Scientist: Ribosomal protein uL18 from Pseudomonadota offers a face of beta strands where aromatic and aliphatic side chains mingle with polar ones, with lysines nearby. How does a 73-residue helical minibinder cover the greasy parts while satisfying the polar groups?

The target is: MGKKTDRLRRAKKTRARIKKLGTDRLCVHKTSKHVYAQVISSNCSTVIACASSLDKEIRDKVKYTGNIEAAIVVGEILAKRAKKAGVKKVAFDRSGFKFHGRIQALANAARENGIEF

The starting binder is: SELDRVNRRFLRALDRVRRITRRLDRVARRIAREGASRALRARRRRLERLLDRAERRAARIFQRIIELLDAAQ

Structure prediction before any mutation:
């Protein structure tokens, strides 16, 4: 059995376990200029809420899109949108980034605004 | 679904941004070792333009995701 097939099988098994736990995911990504956050449904693996430093609502509140201040605002807005979509509890998925800097700021802001993880 | 397809496009666009960023980092390290020759400066400028375009594309796709979520409400 080839490496690609084994990797895909393991990924499917892991995803099935997460789905069985019934927990939505808060996935975060960053680039040099922006930070992005998405809540992914545990049921159908689709995006159900998202926010980024590119949003007009957020760009109007910050001078720079790639700093800690922007990440805090993104976390606040994501929490608002996630709660509106009926999401309260998530598993945090930092997408391989270290939990510090902008990623930590976003996560802390989301938690402070009512998202449990 | 359309949302799933668009989100996969977004993630691929982010991967491209990261690849270009790594290429710029390699050029920056070479400049630190060897100095900023005309050729290295030109390469850096080209990669900076590519990065800007890649970032804008990722942003447009993310905005499409927002629009799809709003329409579903």
């Amino acid at each position: 059995m080839g490496k690609k097939t084994d990797r895909l099988r393991r990924a499917k098994k892991t995803r099935a376990r997460i789905k069985k736990l019934g927990t939505d995911r808060l996935c975060v990504h960053k680039t040099s200029k922006h930070v992005y956050a998405q809540v992914i449904s545990s049921n159908c693996s689709t995006v159900i809420a998202c926010a980024s430093s590119l949003d007009k609502e957020i760009r109007d509140k910050v001078k720079y899109t790639g700093n800690i201040e922007a990440a805090i605002v993104v976390g606040e807005i994501l929490a608002k949108r996630a709660k509106k979509a009926g999401v309260k509890k998530v598993a945090f998925d930092r997408s391989g980034f270290k939990f510090h800097g902008r990623i930590q700021a976003l996560a802390n802001a989301a938690r402070e605004n009512g998202i449990e993880f | 679904s359309e949302l799933d397809r668009v989100n996969r496009r977004f993630l691929r666009a982010l991967d491209r941004v990261r690849r270009i960023t790594r290429r710029l980092d390699r050029v920056a390290r070479r400049i630190a070792r060897e100095g900023a020759s005309r050729a290295l400066r030109a390469r850096r400028r080209r990669l900076e333009r590519l990065l800007d375009r890649a970032e804008r594309r990722a942003a447009r796709i993310f905005q499409r995701i927002i629009e799809l979520l709003d329409a579903a409400q």

Colleague: Every structure and effect here comes from computer prediction, not measurement.

Scientist: Will the target be held less tightly after mutating the binder's phenylalanine 62 to arginine, in helix 2?

Colleague: Yes, far less tightly, by prediction. The ring lies against the target's Tyr36, Gln38, Cys50, Ala51 and Ser52. Arginine keeps part of that footprint and forms a salt bridge with target Asp55, but the binder shifts and its Phe10 leaves target Tyr36. Apparently the charge pair cannot repay the disturbed packing.

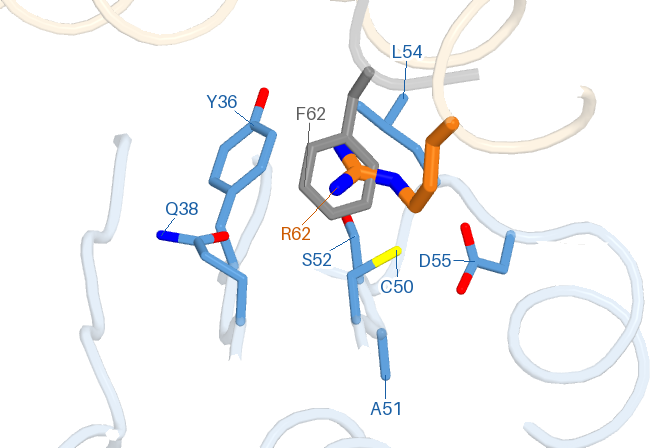
Phenylalanine 62 to arginine, with the old side chain gray, the new one orange, and target residues including Tyr36 and Asp55 blue. These views use one predicted model apiece and draw its polar contacts as dashes; the description keeps to bonds found in a majority of the models.

Scientist: Is it true that leucine 69 to glycine binds more poorly than the working design?

Colleague: Yes, in the prediction. Leucine, late in helix 2, covers the target from Val47 through Cys50, while glycine makes no lasting contact. Lost nonpolar packing probably matters, and glycine also tends to loosen helices.

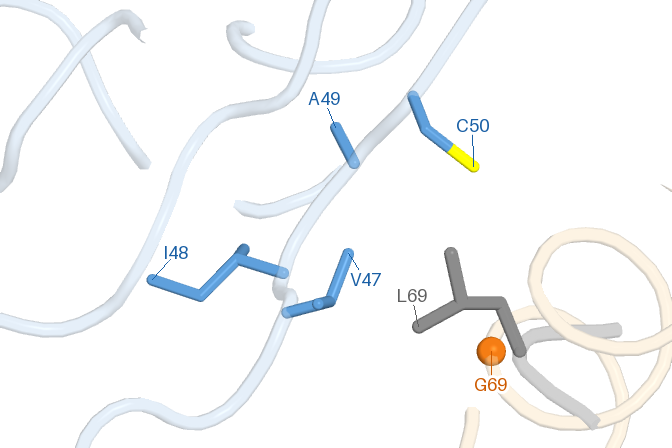
Leucine 69 to glycine, beside target Val47, Ile48, Ala49 and Cys50.

Scientist: Would leucine 3 to phenylalanine, with leucine 51 to valine, bind more weakly or more strongly?

Colleague: More weakly, the model suggests. In helix 1, phenylalanine meets target Val47 just as leucine does. In helix 2, valine gives up a glancing contact with target Ser32, and binder Leu69 slips off target Cys50. These small changes don't clearly explain the decline.

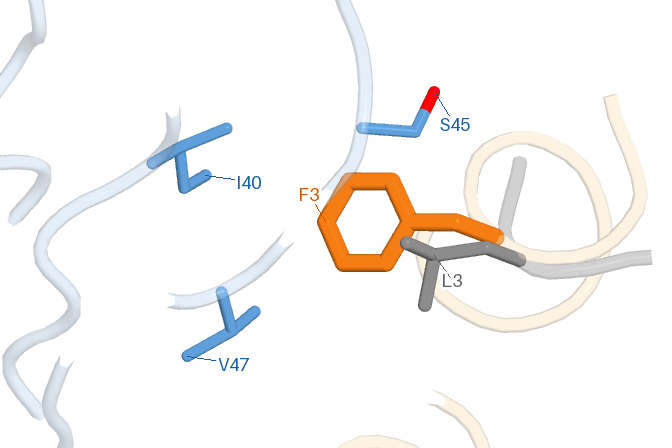
Leucine 3 to phenylalanine near target Ile40, Ser45 and Val47, with the old binder laid onto the new pose.

Scientist: Tell me if phenylalanine 62 to glutamine, with isoleucine 66 to tyrosine, compromises binding.

Colleague: Predicted binding is badly compromised. Of the ring's target partners, glutamine retains only Cys50. Tyrosine trades isoleucine's faint contacts with target Cys50 and Asp55 for one with Arg81, and binder Leu69 loses most of its packing. This end of helix 2 seems to loosen, though neither mutation can be blamed alone.

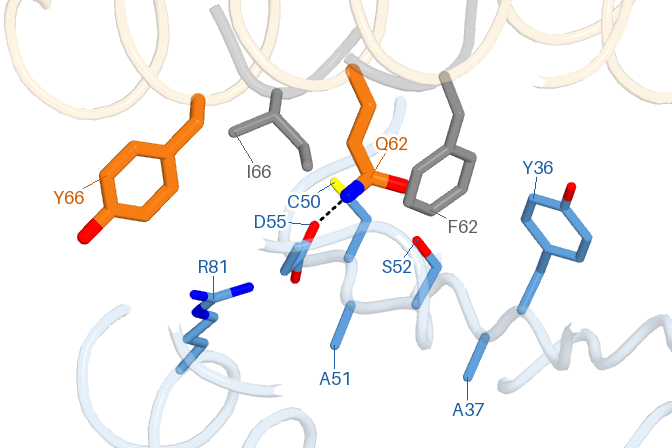
Phenylalanine 62 to glutamine and isoleucine 66 to tyrosine, near target Tyr36, Cys50 and Arg81.

Scientist: Does asparagine 7 to proline favour or disfavour binding?

Colleague: It disfavours predicted binding. Both residues touch target Val47, but only asparagine hydrogen-bonds to target Gln38. Proline also lacks a backbone amide hydrogen and may strain helix 1. A new backbone hydrogen bond from binder Leu3 to target Val47 apparently isn't enough compensation.

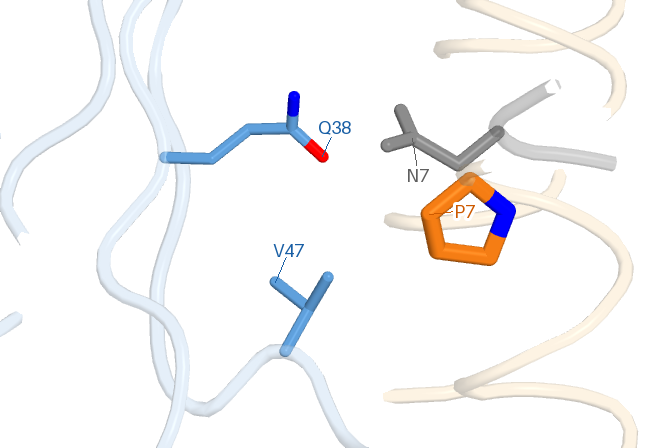
Asparagine 7 to proline, beside target Gln38 and Val47.

Scientist: Should I expect arginine 18 to serine, with glutamate 55 to lysine, to leave binding intact or change it?

Colleague: Expect a large change for the worse. Arg18 in helix 1 rests on target Phe97, while Glu55 in helix 2 hydrogen-bonds to target Thr31 and lies against Lys33. The mutant cannot be placed reliably, so repulsion between the new lysine and target Lys33 is only a guess.

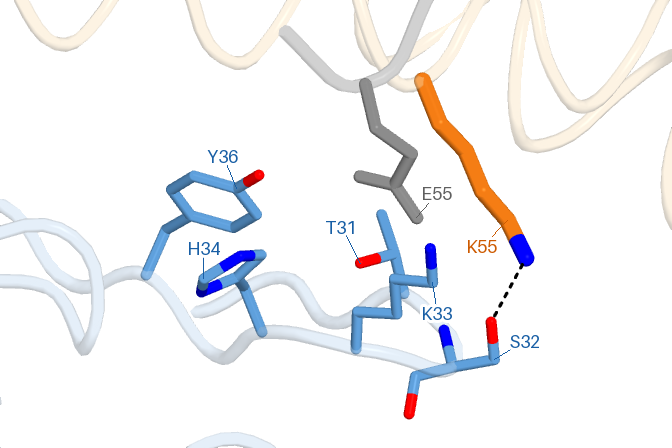
Glutamate 55 to lysine, near target Thr31, Lys33 and His34.

Scientist: Will the target be bound less tightly after isoleucine 65 to phenylalanine?

Colleague: Yes, much less tightly, as modelled. This helix 2 isoleucine only grazes target Gln38, Val47 and Cys50. Phenylalanine presses against them, while binder Asn7 loses target Val47. The ring may crowd its neighbours, but the contacts hardly explain so large a drop.

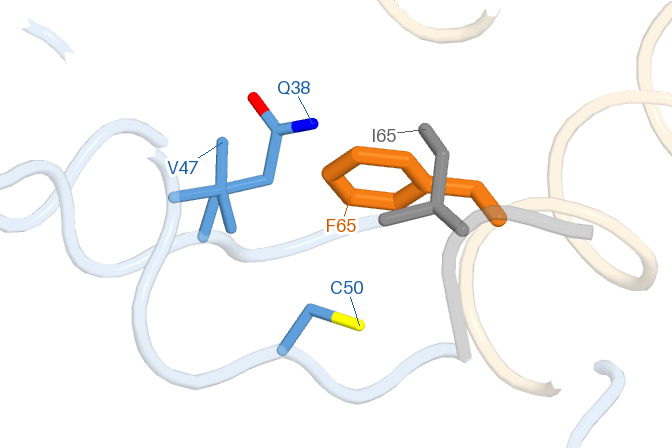
Isoleucine 65 to phenylalanine, beside target Gln38, Val47 and Cys50.

Scientist: In your opinion, does asparagine 7 to tyrosine, with phenylalanine 62 to leucine, bind more poorly?

Colleague: Yes, it is predicted to be far poorer. The mutations remove the amide that bonds to target Gln38 and the ring that spans target Tyr36 and Cys50. With no trustworthy placement of this mutant, I can't say what the replacements touch.

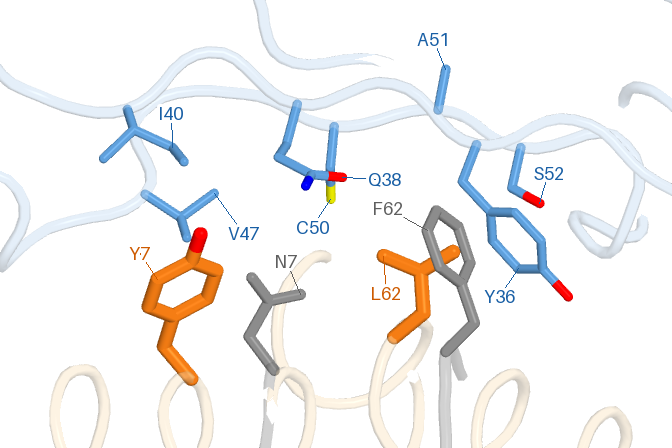
Asparagine 7 to tyrosine and phenylalanine 62 to leucine, near target Tyr36, Gln38, Val47 and Cys50.

Scientist: Would glutamate 55 to isoleucine make binding weaker or stronger?

Colleague: Far weaker is the prediction, and the binder's position becomes uncertain. Isoleucine can neither hydrogen-bond through its side chain to target Thr31 nor complement the charge of target Lys33, so it probably suits this polar patch poorly.

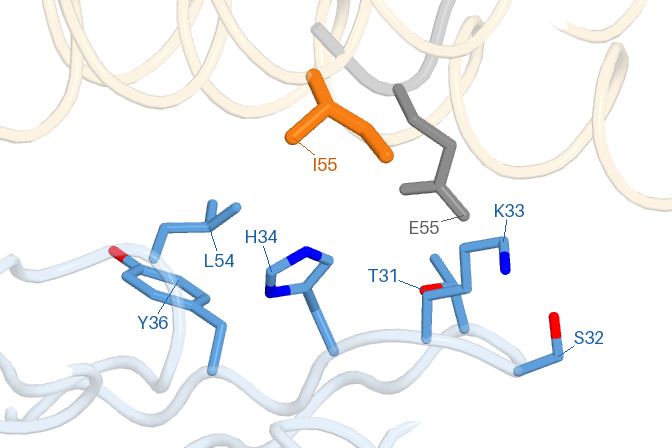
Glutamate 55 to isoleucine, near target Thr31, Lys33 and Tyr36.

Scientist: Does aspartate 4 to leucine, with phenylalanine 10 to asparagine, compromise binding?

Colleague: Yes, computed binding suffers. Both sit in helix 1, where position 4 only skims target Thr46 either way. Position 10 swaps packing on target Tyr36 for a hydrogen bond to Gln38, while binder Asn7 loses its own bond there. Plausibly, nonpolar contact is sacrificed for little polar gain.

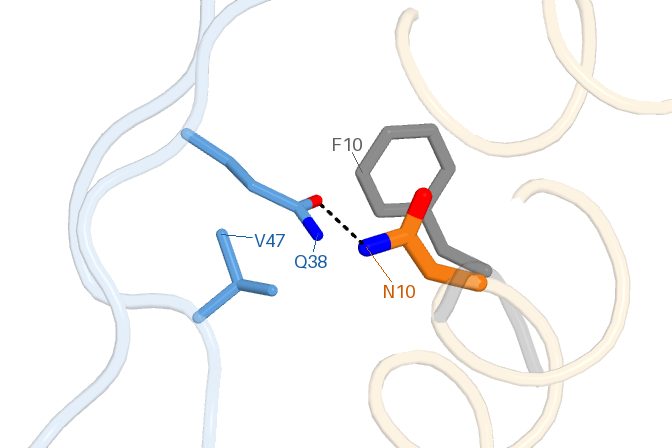
Phenylalanine 10 to asparagine near target Gln38 and Val47, with the old binder laid onto the new pose.

Scientist: Comment on whether aspartate 4 to asparagine, with phenylalanine 10 to tyrosine, favours binding.

Colleague: The pair disfavours it in the model. Binder position 4 stays peripheral, and tyrosine merely brushes target Tyr36, Gln38 and Ser52, where phenylalanine sits against Tyr36. Binder Val17's packing and Glu55's hydrogen bond at target Thr31 also disappear, suggesting a looser fit.

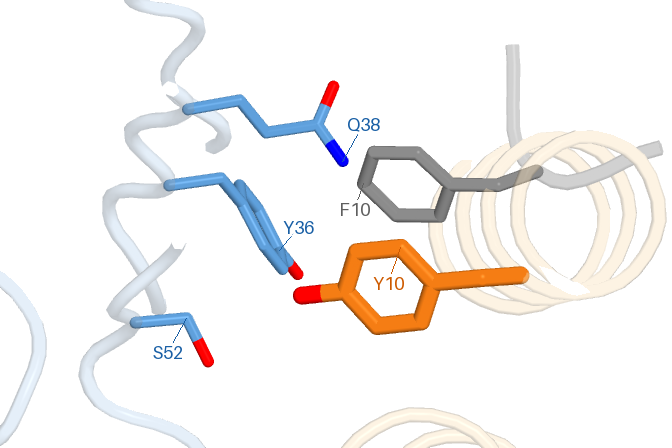
Phenylalanine 10 to tyrosine, beside target Tyr36, Gln38 and Ser52.

Scientist: Should glutamate 55 to asparagine leave binding intact, or change it?

Colleague: It is predicted to make it much worse. Asparagine loses target Thr31 and scarcely reaches Lys33 and His34. Taken with isoleucine and lysine, this suggests the position needs glutamate's length, its negative charge, or both.

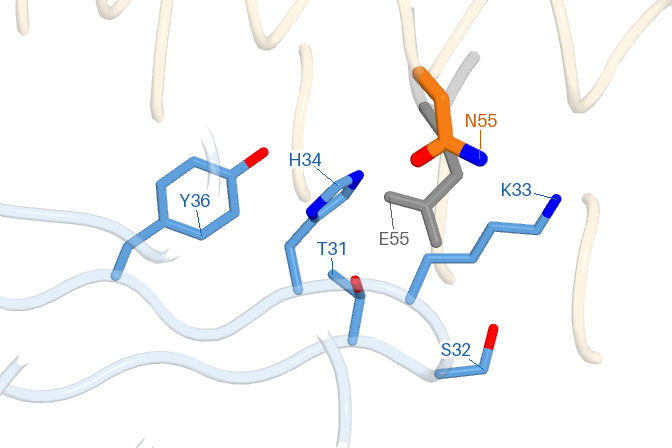
Glutamate 55 to asparagine, near target Thr31, Lys33 and His34.

Scientist: Will the target be held less tightly after leucine 14 to tryptophan?

Colleague: No, more tightly, by prediction, and this becomes the working design. Leucine in helix 1 touches target His29 and Tyr36. Tryptophan keeps both and adds Lys30, Thr31, His34, Val35 and Leu54. Its broad ring likely covers the strands well enough to outweigh losing binder Asp52's salt bridge to target Lys33 and binder Glu55's bond to target Thr31.

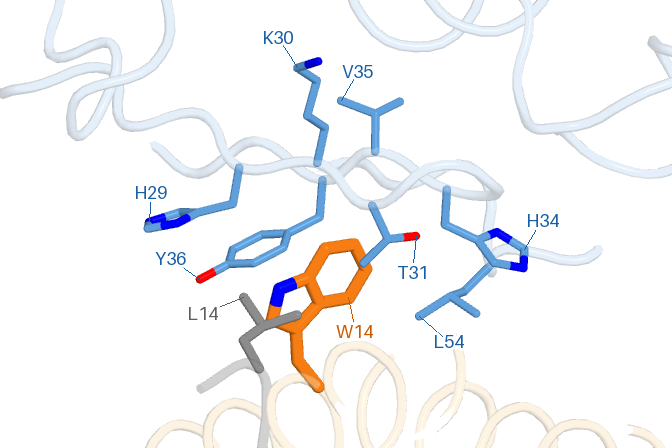
Leucine 14 to tryptophan, near target His29, Thr31, Tyr36 and Leu54.

Scientist: Is it true that arginine 18 to glutamate, with leucine 50 to arginine, binds more poorly than that working design?

Colleague: Yes, far more poorly in the model. Binder Arg18 now lies against target Thr31, whereas glutamate only grazes target Ser95. Position 50 in helix 2 has no stable target contact either way. The binder shifts, and its Phe10 leaves target Tyr36 and Leu54.

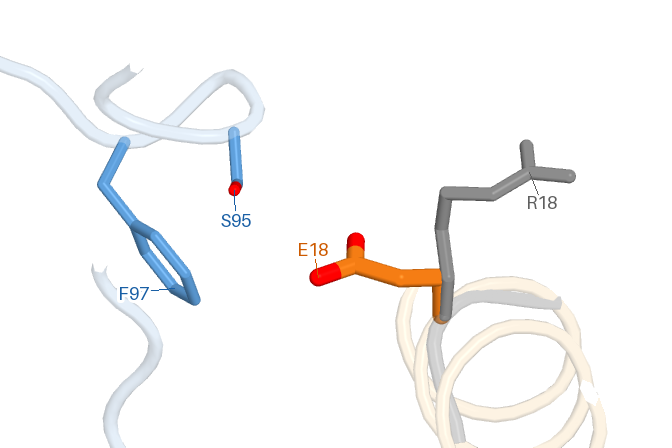
Arginine 18 to glutamate near target Ser95 and Phe97, with the old binder laid onto the new pose.

Scientist: Would arginine 18 to methionine alone bind more weakly or more strongly?

Colleague: Much more weakly, as computed. Methionine finds no lasting partner, the binder moves, and its Trp14 loses target His34 and Val35. Arginine's long, charged side chain may help position helix 1 in a way that length alone cannot.

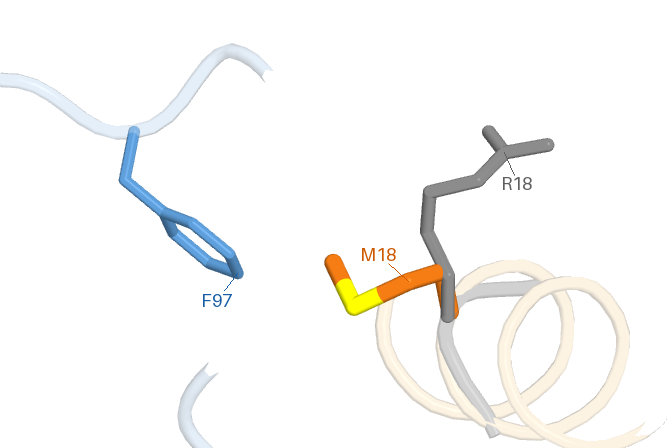
Arginine 18 to methionine near target Phe97, with the old binder laid onto the new pose.

Scientist: Tell me if phenylalanine 10 to tyrosine, with isoleucine 65 to leucine, compromises binding.

Colleague: It doesn't; predicted binding strengthens, and both mutations are kept. Position 10 leaves target Tyr36 and Leu54 to lie against Gln38 and hydrogen-bond to it. Position 65 goes from skimming target Cys50 to packing against it and Val47. The binder resettles, its Asn7 bonding to target Val47's backbone while Trp14 sheds some contacts. Tyrosine also appears in an earlier, poorer mutant, so its value probably depends on its surroundings.

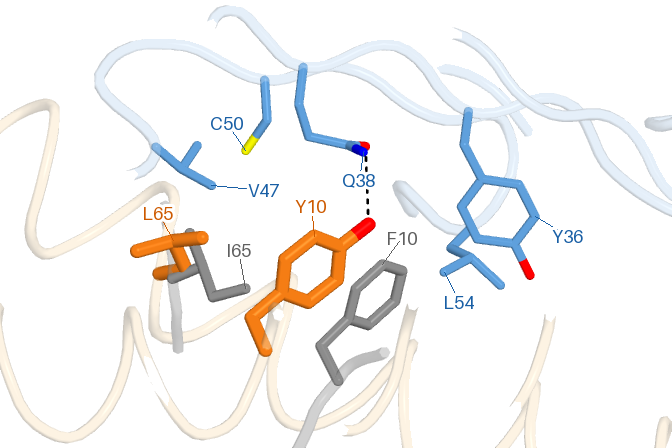
Phenylalanine 10 to tyrosine and isoleucine 65 to leucine, near target Tyr36, Gln38, Val47 and Cys50.

Scientist: Does phenylalanine 62 to methionine favour or disfavour binding?

Colleague: Neither; predicted binding is about equal, so phenylalanine stays. Methionine touches the same target residues, Cys50, Ala51, Ser52 and Asp55. In this arrangement a flexible nonpolar chain seems able to stand in for the ring.

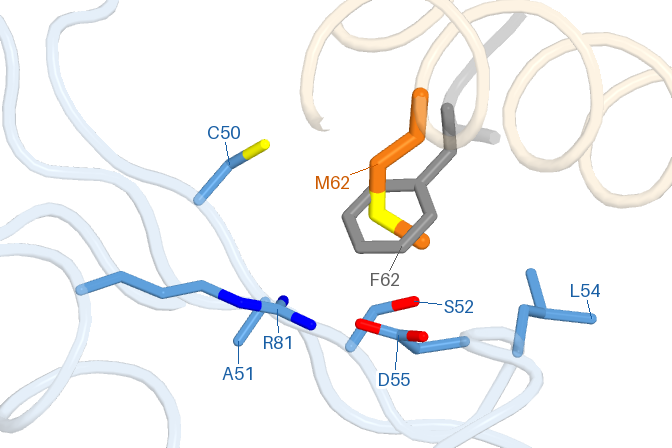
Phenylalanine 62 to methionine, beside target Cys50, Ala51, Ser52 and Asp55.

Scientist: Should I expect alanine 58 to methionine, with phenylalanine 62 to serine, to leave binding intact or change it?

Colleague: Expect a large change for the better; both join the working design. Alanine in helix 2 hardly reaches target Leu54, while methionine settles against Leu54 and Tyr36. Serine gives up the ring's packing and just brushes target Asp55. Binder Tyr10 loses its bond to target Gln38 but gains Val47 and Cys50. Moving bulk one turn along the helix may let both helices fit better, though the mutations' separate contributions are unknown.

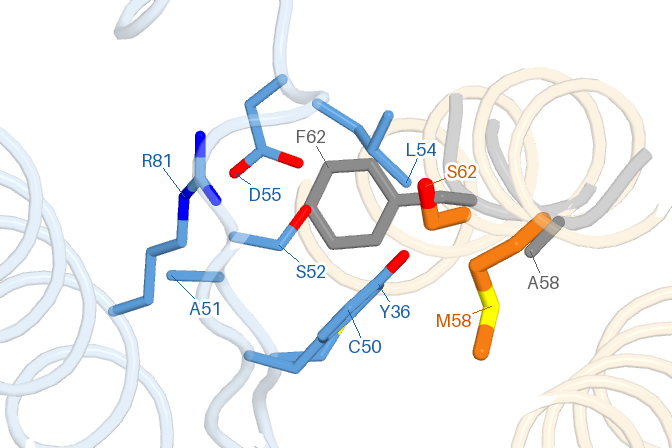
Alanine 58 to methionine and phenylalanine 62 to serine, near target Tyr36, Cys50, Leu54 and Asp55.

Scientist: Will the target be bound less tightly after arginine 22 to glutamate, with methionine 58 to glutamate?

Colleague: Yes, less tightly, by prediction. Position 22 in helix 1 goes from no regular contact to grazing target Lys4 and Leu8. Glu58 keeps target Tyr36 but loses Leu54, and binder Trp14 loses target Cys27 and Val28. A carboxylate probably suits that greasy spot poorly, although the other mutation could contribute.

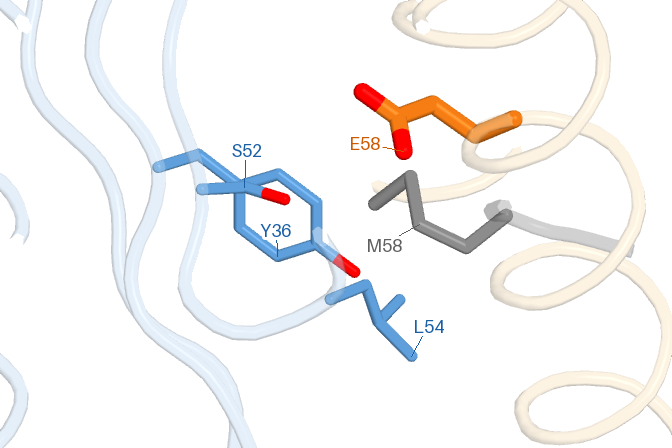
Methionine 58 to glutamate, beside target Tyr36, Ser52 and Leu54.

Scientist: Which design comes out best overall?

Colleague: The one carrying Tyr10, Trp14, Met58, Ser62 and Leu65. It is predicted to bind far better than the start, with a confidently modelled interface.

Its sequence is: SELDRVNRRYLRAWDRVRRITRRLDRVARRIAREGASRALRARRRRLERLLDRAERRMARISQRLIELLDAAQ

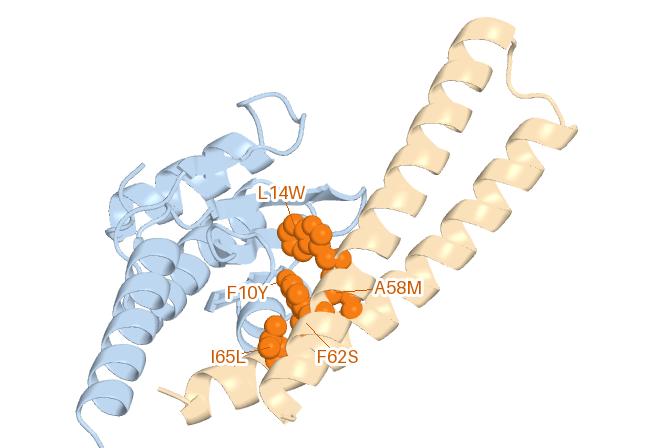
The whole final complex, with the target pale blue, the binder pale orange, and side chains that differ from the start as orange spheres.

Scientist: So what does this target want from a binder?

Colleague: The predictions favour aromatic rings on helix 1: Trp14 across the target's strands around His29 and Tyr36, and Tyr10 against target Gln38, Val47 and Cys50. On helix 2 they favour nonpolar chains, with Met58 on target Tyr36 and Leu54, Leu65 on Val47, and Leu69 on Ile48. Binder position 62 can be small, at least alongside Met58.

Among polar residues, they favour keeping Asn7 at target Val47's backbone, Arg18 against target His29, and Glu55 hydrogen-bonded to target Thr31 and Tyr36. Binder Asp52 and Asp70 pair with target Lys33 and Lys84, though neither aspartate is tested by mutation. The predictions argue against replacing the binder's Glu55 or Arg18, against proline at 7, glycine at 69 or phenylalanine at 65, and, more tentatively, against charge at 58 or 62.